# Mutating a nanobody against a JAB domain-containing protein

The target is a JAB domain-containing protein from Bacilli.

Target sequence: MNIEIKSEVIYVLKNLYKDSLPKETGGILFGYYSDDLTLAYITDIYYNIEDSKKAYRSFIRGKKGFKQYSKKMWREKKYYLGEWHTHPNSLPYMSIQDKNQMFEIQKSKKMKCPEPILLIIGEKDGYILLSTQIFLDSNIISKQKFI

Starting nanobody (both chains are numbered sequentially): QVQLVESGGGLVQAGDSLRLSCAASGRTSSIGLMGWFRQALGKEREFVAVIWTSFDSTYYTDSVKGRFTISRDNAKNTVYLQMNSLKPEDTAVYYCARQDLRGLGLISDPDGYQYWGQGTQVTVSS

Co-folded model of the target and the binder:
């Protein structure tokens, strides 16, 4: 499965990364899959969730407003695809905690997202670097892109 | 608590240039988005351009890339839209809008903007 990210989403993620420095920030990914399930389109994000906790080396995503935003997305035929967060001044590498969180989401019958995406924004050599991880069964497919 | 006032609209010919201004007054956050939407007769309001107030980072809809430039003057609390090589398809009421980044909507979604100007008419004759 490949991932395409709407350019508007990339623009917002880049600027949210910079505005939150030196603290982590994050949120939720929305979009849809191609009919043959070979491609995921990230078209929307939810961000600056009021009850989130931001720290230098951690981020705990809040849930305030999620139900209303999900209803808006669902009316547009857009669904929960996964999570995103930032690694300030660091490489966008997935932590053990990140991996475990995404496995729990993958197994959740309530989320109905068996192939969740984790998107991390960080930097390398002063340039903003975006990574994506797709959780497929027991495998993780990772890709990176400078933005 | 924020008021937005557009100016600079008018009637011009195809190929002409026009500069819109949006003056913001009242209490504003240091972090946010300011931008332009337009609404042609009989159509829905559509995104044109935004500027991220912290970094002068800009984003444009495809149909105006290379022709329109958004900029700002922080000292005057004003955002500008320089519109070059105008086409009849650019005819619309242009609205200035502001989003305080409160966790809702994308930059192209009008529902994500809390503050709106009254609009200024731009008419491009062929």
């Amino acid at each position: 499965m490949n991932i395409e990210i709407k350019s508007e989403v990339i623009y917002v993620l880049k600027n949210l990364y910079k505005d939150s420095l030196p603290k982590e920030t994050g949120g939720i990914l929305f979009g849809y899959y191609s009919d043959d399930l070979t491609l995921a389109y990230i078209t929307d994000i939810y961000y600056n969730i009021e009850d989130s906790k931001k720290a230098y080396r951690s981020f705990i995503r809040g849930k305030k407003g999620f139900k209303q935003y999900s209803k808006k997305m669902w009316r547009e035929k857009k669904y929960y695809l996964g999570e995103w967060h930032t690694h300030p001044n660091s490489l966008p590498y997935m932590s053990i905690q990140d991996k475990n969180q995404m496995f729990e989401i993958q197994k959740s019958k309530k989320m109905k997202c068996p192939e969740p995406i984790l998107l991390i924004i960080g930097e390398k050599d002063g340039y903003i670097l975006l990574s994506t991880q797709i959780f497929l069964d027991s495998n993780i497919i990772s890709k990176q892109k400078f933005i | 608590q924020v008021q937005l006032v557009e100016s600079g609209g008018g009637l011009v010919q195809a190929g002409d240039s026009l500069r819109l201004s949006c003056a913001a007054s009242g209490r504003t956050s240091s972090i946010g988005l300011m931008g332009w939407f337009r609404q042609a007769l009989g159509k829905e309001r559509e995104f044109v351009a935004v500027i991220w107030t912290s970094f002068d980072s800009t984003y444009y809809t495809d149909s105006v890339k290379g022709r329109f430039t958004i900029s700002r003057d922080n000292a005057k609390n004003t955002v500008y839209l320089q519109m070059n090589s105008l086409k009849p398809e650019d005819t619309a009421v242009y609205y200035c809008a502001r989003q305080d980044l409160r966790g809702l909507g994308l930059i192209s979604d009008p529902d994500g903007y809390q503050y709106w100007g009254q609009g200024t008419q731009v008419t491009v004759s062929s």

All structures and binding effects described here come from computation rather than measurement.

Variant 1. According to the structural model, Thr58Ile with Asp109Tyr left binding essentially unaffected. In CDR3, Asp109 had formed a salt bridge with target Lys72, whereas tyrosine hydrogen bonded to target Asp44, so one polar contact may have replaced another. Position 58 in CDR2 only grazed target Tyr11 with either side chain. The starting design remained the baseline, the best design so far.

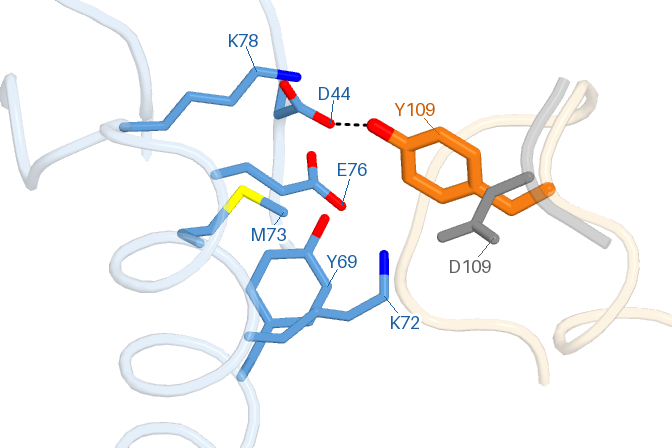
Asp109Tyr near target Asp44 and Lys72, with the old side chain in gray, the new one in orange and target residues in blue. Dashes in these pictures mark polar contacts in a single prediction; the text follows the consensus of the predictions, so the two can differ.

Variant 2. What Ser57Phe, Tyr59Phe and Gly103Asn produced was much weaker predicted binding. In CDR2, Ser57 had hydrogen bonded to target Asn15, and Tyr59 to target Ser7 and the backbone of Glu8. In CDR3, Gly103 had paired backbones with target Tyr47. The variant could not be placed reliably, so its contacts are unknown. Losing both CDR2 hydroxyls was a plausible cause, though no mutation was isolated.

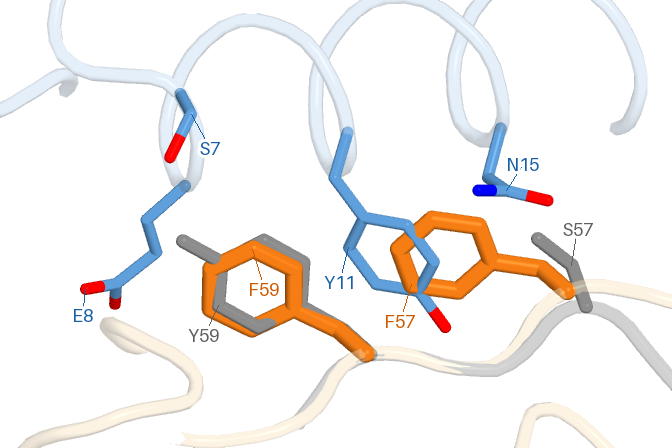
Ser57Phe and Tyr59Phe laid onto the baseline pose, beside target Ser7, Glu8, Tyr11 and Asn15.

Variant 3. The Thr58Ser, Tyr59Ala and Ile107Leu variant was predicted to be a far weaker binder than the baseline. Thr58 had been peripheral, but Tyr59 and the CDR3 residue Ile107 had both rested against Glu8 and Tyr11 on a target helix. Again no dependable pose emerged. Alanine removes the ring and leucine shifts a branch point, so together they may have spoiled the fit along that helix.

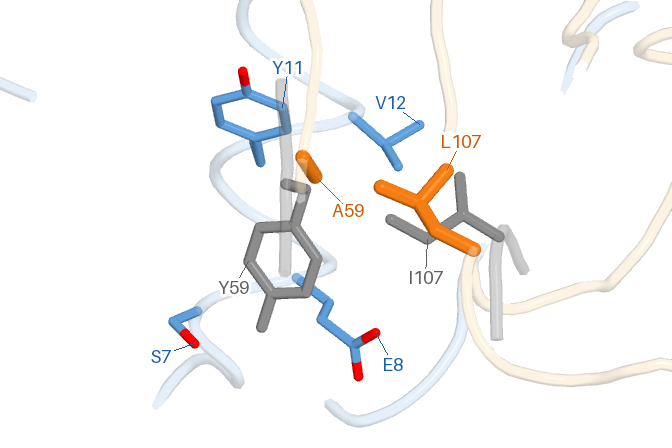
Ile107Leu and Tyr59Ala with target Ser7, Glu8, Tyr11 and Val12.

Variant 4. For Ile31Tyr, Leu101Gln and Leu106Asn, the prediction was a neutral change. Position 31 in CDR1 stayed at the fringe, near target Asp19. In CDR3, Gln101 kept the backbone hydrogen bond to target Asn48 but lost leucine's packing against Tyr47. Leu106 had lain against target Glu8, Val9 and Asp44, while asparagine contacted only Asp44, donating a hydrogen bond that perhaps offset the lost packing. None was kept.

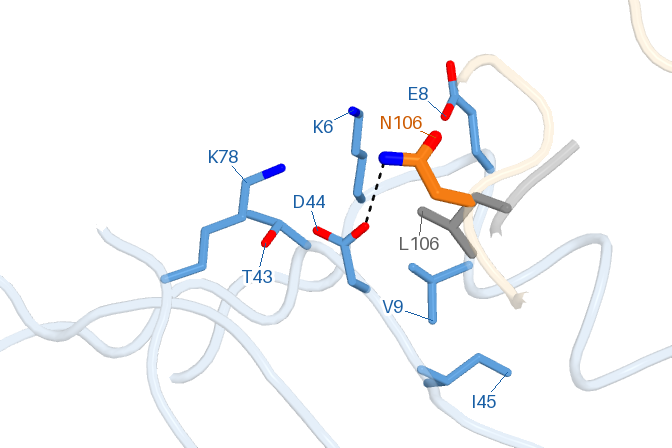
Leu106Asn among target Glu8, Val9 and Asp44.

Variant 5. Ile31Arg and Leu104His were evaluated together, and this binder was predicted to bind more strongly than the baseline. Isoleucine had hardly reached target Asp19, but the long, positive arginine formed a salt bridge with it, while binder Trp52 and Ser54 lost their hydrogen bonds there. In CDR3, His104 retained leucine's packing against target Tyr46 and added contact with Asn48 and hydrogen bonds to the Tyr47 backbone. Either mutation could have supplied the gain, and both entered the new baseline.

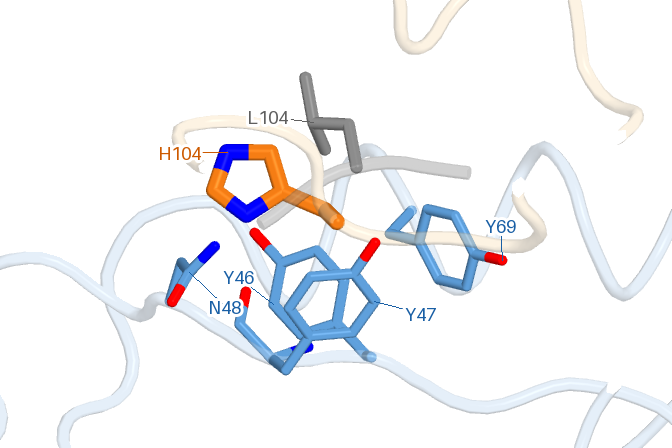
Leu104His beside target Tyr46, Tyr47 and Asn48.

Variant 6. In the structural model, Arg31Tyr, Gly103Leu and Ser108Glu sharply decreased binding. No pose was trustworthy, leaving only the old contacts to reason from. Tyrosine could not maintain the salt bridge with target Asp19, and Gly103 had bonded to target Asn48 only through its backbone. Ser108 in CDR3 had hydrogen bonded to target Glu8 through both backbone and side chain, so a glutamate there may have replaced a donor with a repelling charge.

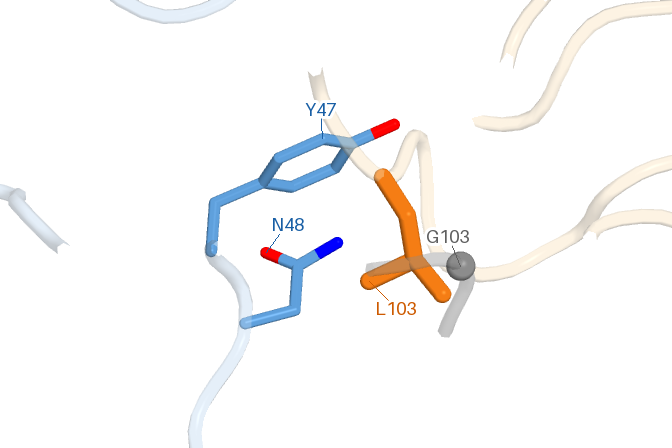
Gly103Leu laid onto the baseline pose, near target Tyr47 and Asn48.

Variant 7. Phe55Leu with Asp56Gly, both in CDR2, produced essentially unaltered predicted binding. Phenylalanine had leaned on target Lys18 and Asp19, whereas leucine leaned on Asn15 and Lys18, and binder Trp52 and Ser54 regained their hydrogen bonds to Asp19. Position 56 made no lasting contact in either form. An aromatic ring at 55 thus appeared unnecessary, but the baseline was unchanged.

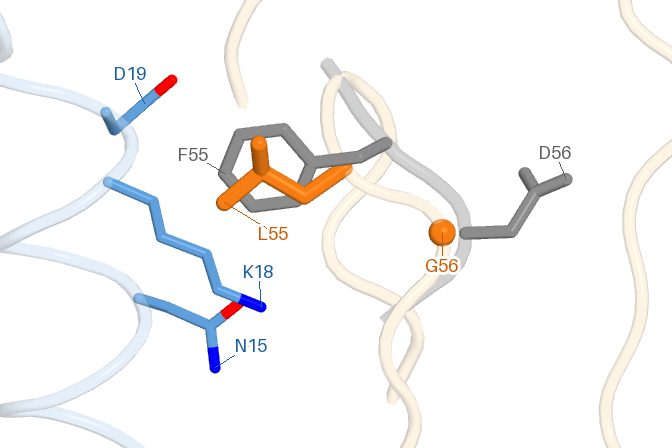
Phe55Leu next to target Asn15, Lys18 and Asp19.

Variant 8. The Phe55Glu and Ser108Ile variant was a much weaker binder than the baseline in the prediction. Glu55 gave up phenylalanine's packing and placed a negative charge close to target Asp19. Ile108 touched target Glu8 but made neither of serine's hydrogen bonds to it. Both mutations offered an acidic target residue a poor partner, and either could explain the loss.

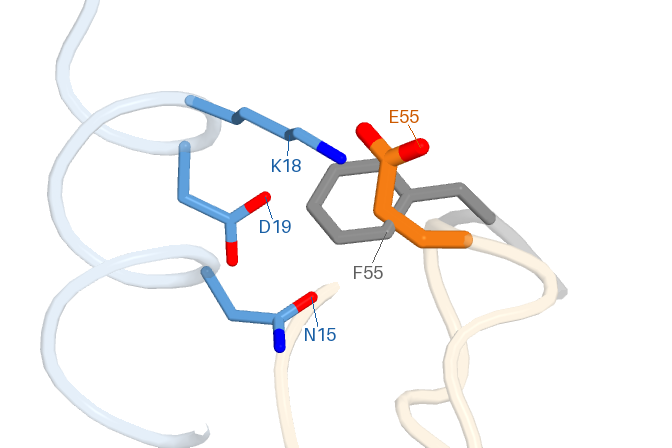
Phe55Glu with target Asn15, Lys18 and Asp19.

Variant 9. For Ser29Gly, Phe55Leu and Ile107Val, the computed result was an improvement. Position 29 in CDR1 had no steady target contact before or after. Leu55 again settled against target Asn15 and Lys18, and the hydrogen bonds from binder Trp52 and Ser54 to target Asp19 returned. Val107 lost contact with target Val12 but held on to Glu8 and Tyr11, while neighboring Leu106 gained contact with target Val9.

Phe55Leu had given no gain in variant 7, so the smaller, still beta-branched valine may have helped seat the loop, although this was not isolated. All three mutations joined the baseline.

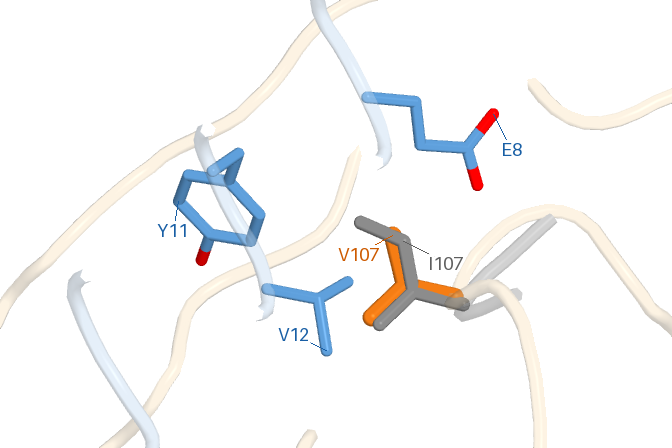
Ile107Val against target Glu8, Tyr11 and Val12.

Variant 10. With Leu55Phe and Leu106Phe, the binder was predicted to bind far more weakly than the baseline. Phe55 returned to target Lys18 and Asp19. Phe106 touched target Glu8 and Asp44 but lost Val9, and binder His104 lost its hydrogen bonds to target Tyr47. Since position 55 had accommodated phenylalanine before, the likelier cause was a ring at 106 too bulky for the space between the target's helix and strand.

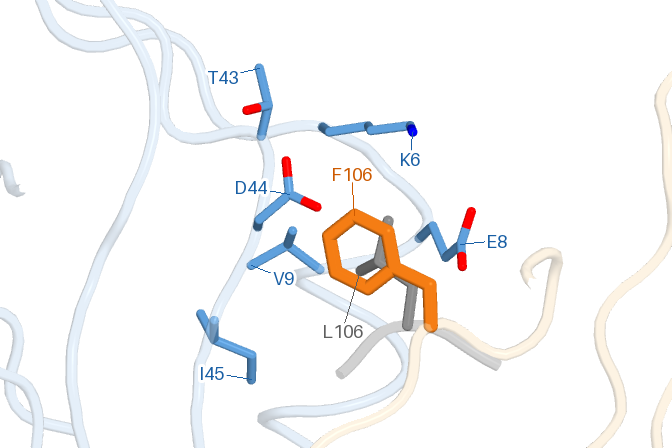
Leu106Phe amid target Glu8, Val9, Asp44 and Ile45.

Variant 11. According to the model, Gly105Ser with Asp109Ile, both in CDR3, left binding about where it was. Ser105 preserved glycine's backbone hydrogen bond to target Tyr47. Ile109 made no stable contact, and the salt bridges from binder positions 109 and 111 to target Lys72 both disappeared. These ion pairs apparently contributed little, as is common for charges exposed to water. Neither mutation was retained.

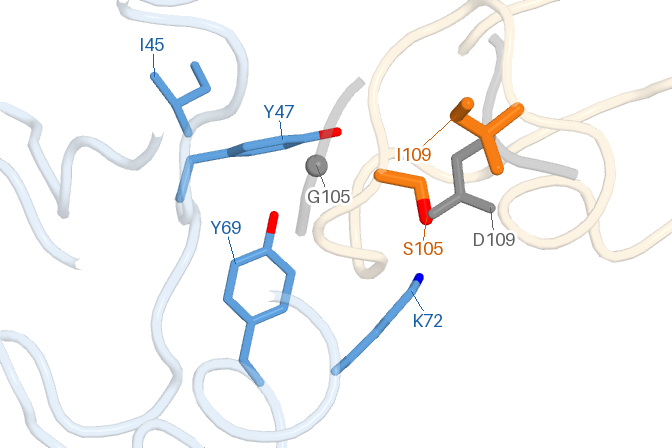
Gly105Ser and Asp109Ile with target Tyr47 and Lys72.

Variant 12. What Tyr59Ser and Val107Ile produced was weaker predicted binding. Serine still touched target Tyr11 but lost tyrosine's packing and hydrogen bonds at Ser7 and Glu8, suggesting that a hydroxyl needs the ring's reach to be useful here. Ile107 made the same contacts as valine, although this reversal of a variant 9 mutation may also have contributed.

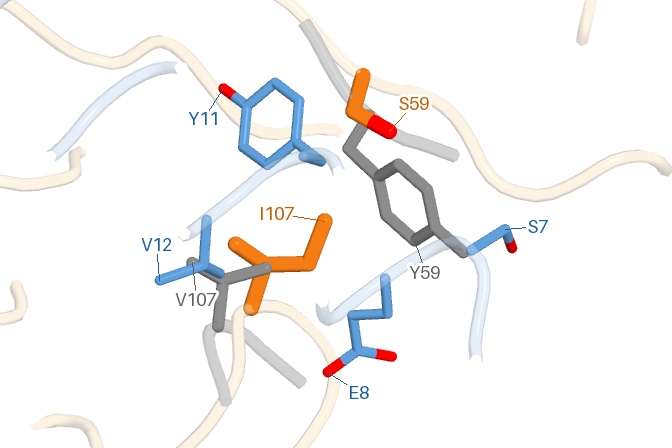
Val107Ile and Tyr59Ser near target Ser7, Glu8, Tyr11 and Val12.

Variant 13. The Val50Phe, Ser57Arg and Thr58Met variant was computed to be a far weaker binder than the baseline. All three CDR2 positions had bordered target Tyr11: Val50 and Ser57 lay against it, Thr58 brushed it, and Ser57 also hydrogen bonded to it and to target Asn15. The model found no convincing placement. Larger side chains at 50 and 57 may have crowded this patch.

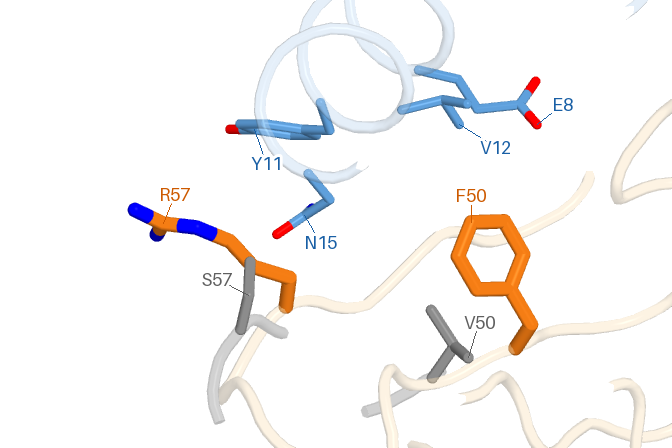
Ser57Arg and Val50Phe around target Tyr11 and Asn15.

Variant 14. Leu55Trp, Leu101Asn and Arg102Asp amounted to a neutral change in the prediction. Tryptophan kept leucine's contacts and added packing against target Asp19 and a hydrogen bond to Asn15. Binder Trp52 and Ser54, however, lost their bonds to Asp19, possibly cancelling the benefit. In CDR3, Asn101 kept the backbone bond to target Asn48, which position 102 only skimmed with either charge. The baseline stood.

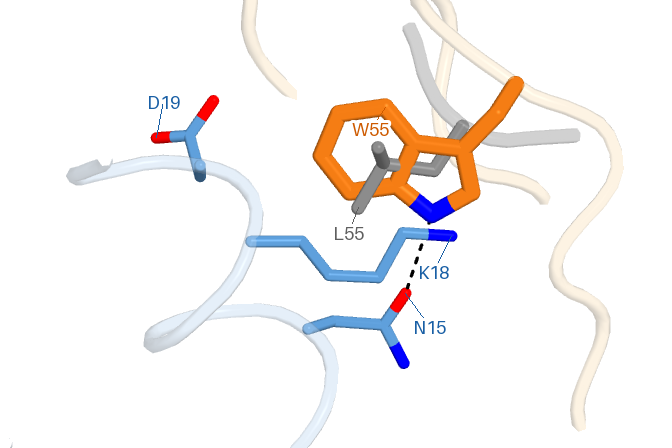
Leu55Trp alongside target Asn15, Lys18 and Asp19.

Variant 15. Arg31Lys and Thr58Trp were evaluated, and this binder was expected to bind about as strongly as the baseline. In place of arginine's salt bridge, lysine lay against target Asp19 and hydrogen bonded to its backbone, apparently an adequate substitute. Even tryptophan at 58 scarcely met target Tyr11, consistent with a side chain directed away from the interface. Neither was carried forward.

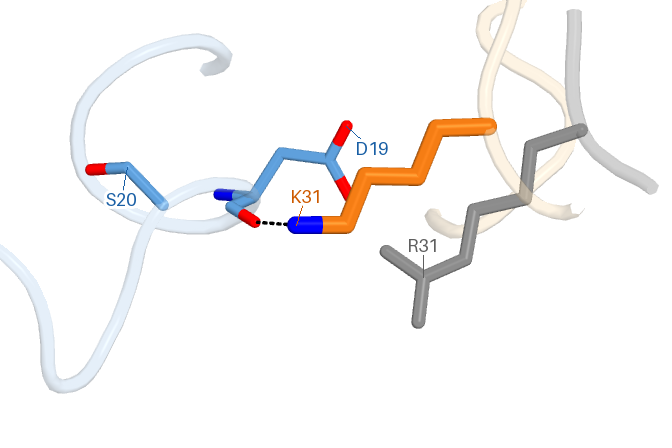
Arg31Lys near target Asp19 and Ser20.

Variant 16. In the model, the CDR3 mutations Asp100Glu, His104Gly and Leu106Gly left binding largely unaffected. Position 100 remained without a steady contact. Gly104 lost histidine's packing and hydrogen bonds along target Tyr46 to Asn48, and Gly106 kept only a faint touch on target Glu8. Binder Arg31 and Trp52 gained some packing, but the contacts did not really explain why so much could be removed. The baseline was kept.

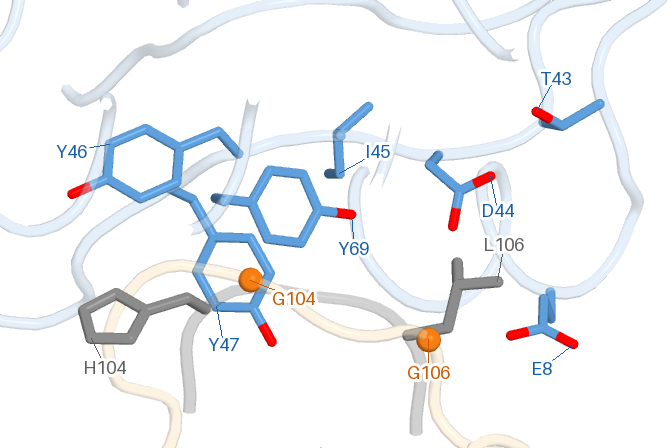
His104Gly and Leu106Gly with target Glu8, Asp44, Tyr46 and Tyr47.

Variant 17. Gly103Leu with Asp111His produced practically unaltered predicted binding. Leu103 retained the backbone hydrogen bond to target Asn48 and added packing against Tyr47, while His111 lost the salt bridge to target Lys72. Neither was adopted. Because leucine fitted here, and Tyr31 had been tolerated in variant 4, Ser108Glu became the main suspect in variant 6.

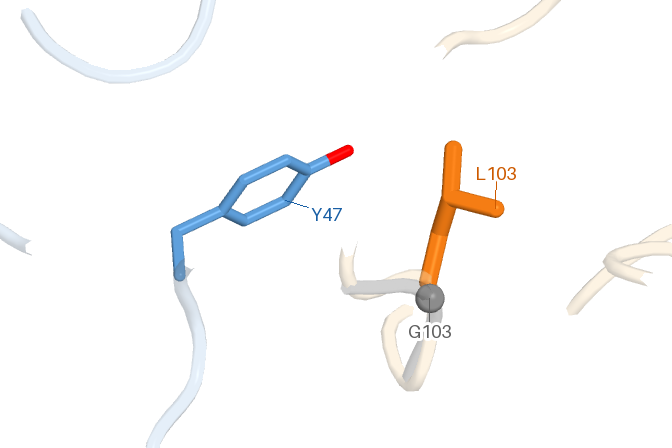
Gly103Leu beside target Tyr47.

Variant 18. The Val50Leu and Tyr59Gln variant was predicted to be a much weaker binder than the baseline. Leu50 still met target Tyr11, as did Gln59, but tyrosine's contacts with target Ser7 and Glu8 were gone. Binder Trp52 also lost its packing against Tyr11 and its bond to Asp19. The missing ring, the longer side chain at 50, or both may have unsettled CDR2.

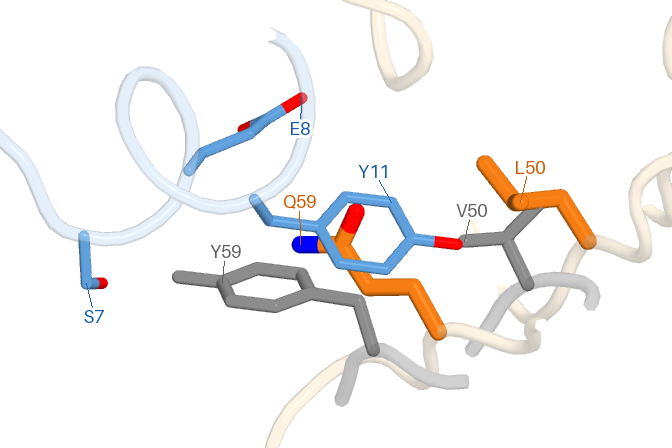
Tyr59Gln and Val50Leu with target Ser7, Glu8 and Tyr11.

The best design overall was variant 9, carrying Ser29Gly, Ile31Arg, Phe55Leu, Leu104His and Ile107Val. It was predicted to bind far better than the starting nanobody, with a confidently modelled interface.

Final sequence: QVQLVESGGGLVQAGDSLRLSCAASGRTGSRGLMGWFRQALGKEREFVAVIWTSLDSTYYTDSVKGRFTISRDNAKNTVYLQMNSLKPEDTAVYYCARQDLRGHGLVSDPDGYQYWGQGTQVTVSS

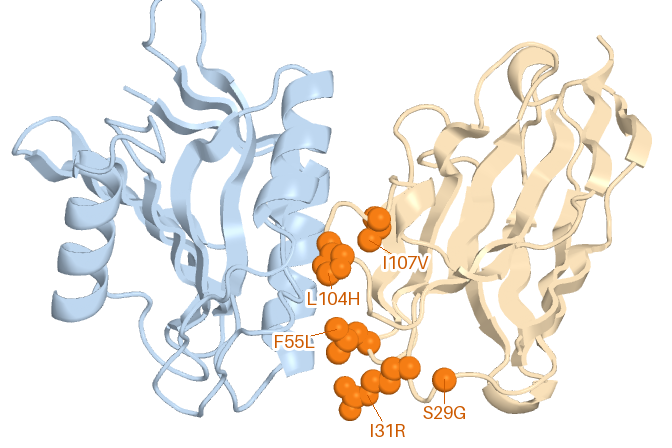
The final complex, with the target in pale blue, the binder in pale orange and side chains that differ from the start as orange spheres.

The predictions favored a close fit along the target helix from Ser7 to Asp19. Every variant that replaced binder Tyr59, Ser57, Ser108 or Val50 fared worse, though always alongside other mutations. This suggested keeping tyrosine at 59 for target Ser7, Glu8 and Tyr11, small hydrogen-bond donors at 57 and 108 for target Asn15 and Glu8, and compact valines at 50 and 107 against target Tyr11. Trp52, never mutated, covered the middle of the helix. Near target Asp19, the favored designs had a positive residue at binder position 31 and a largely nonpolar one at 55.

At target Tyr47 and Asn48, the binder relied mostly on backbone hydrogen bonds, and positions 101 to 105 accepted varied side chains. Position 106 tolerated shrinking, and the salt bridges to target Lys72 appeared dispensable. The predictions argued against negative charge facing target Glu8 or Asp19, added bulk at binder positions 50, 57 and 106, and the loss of the ring or hydroxyl at 59.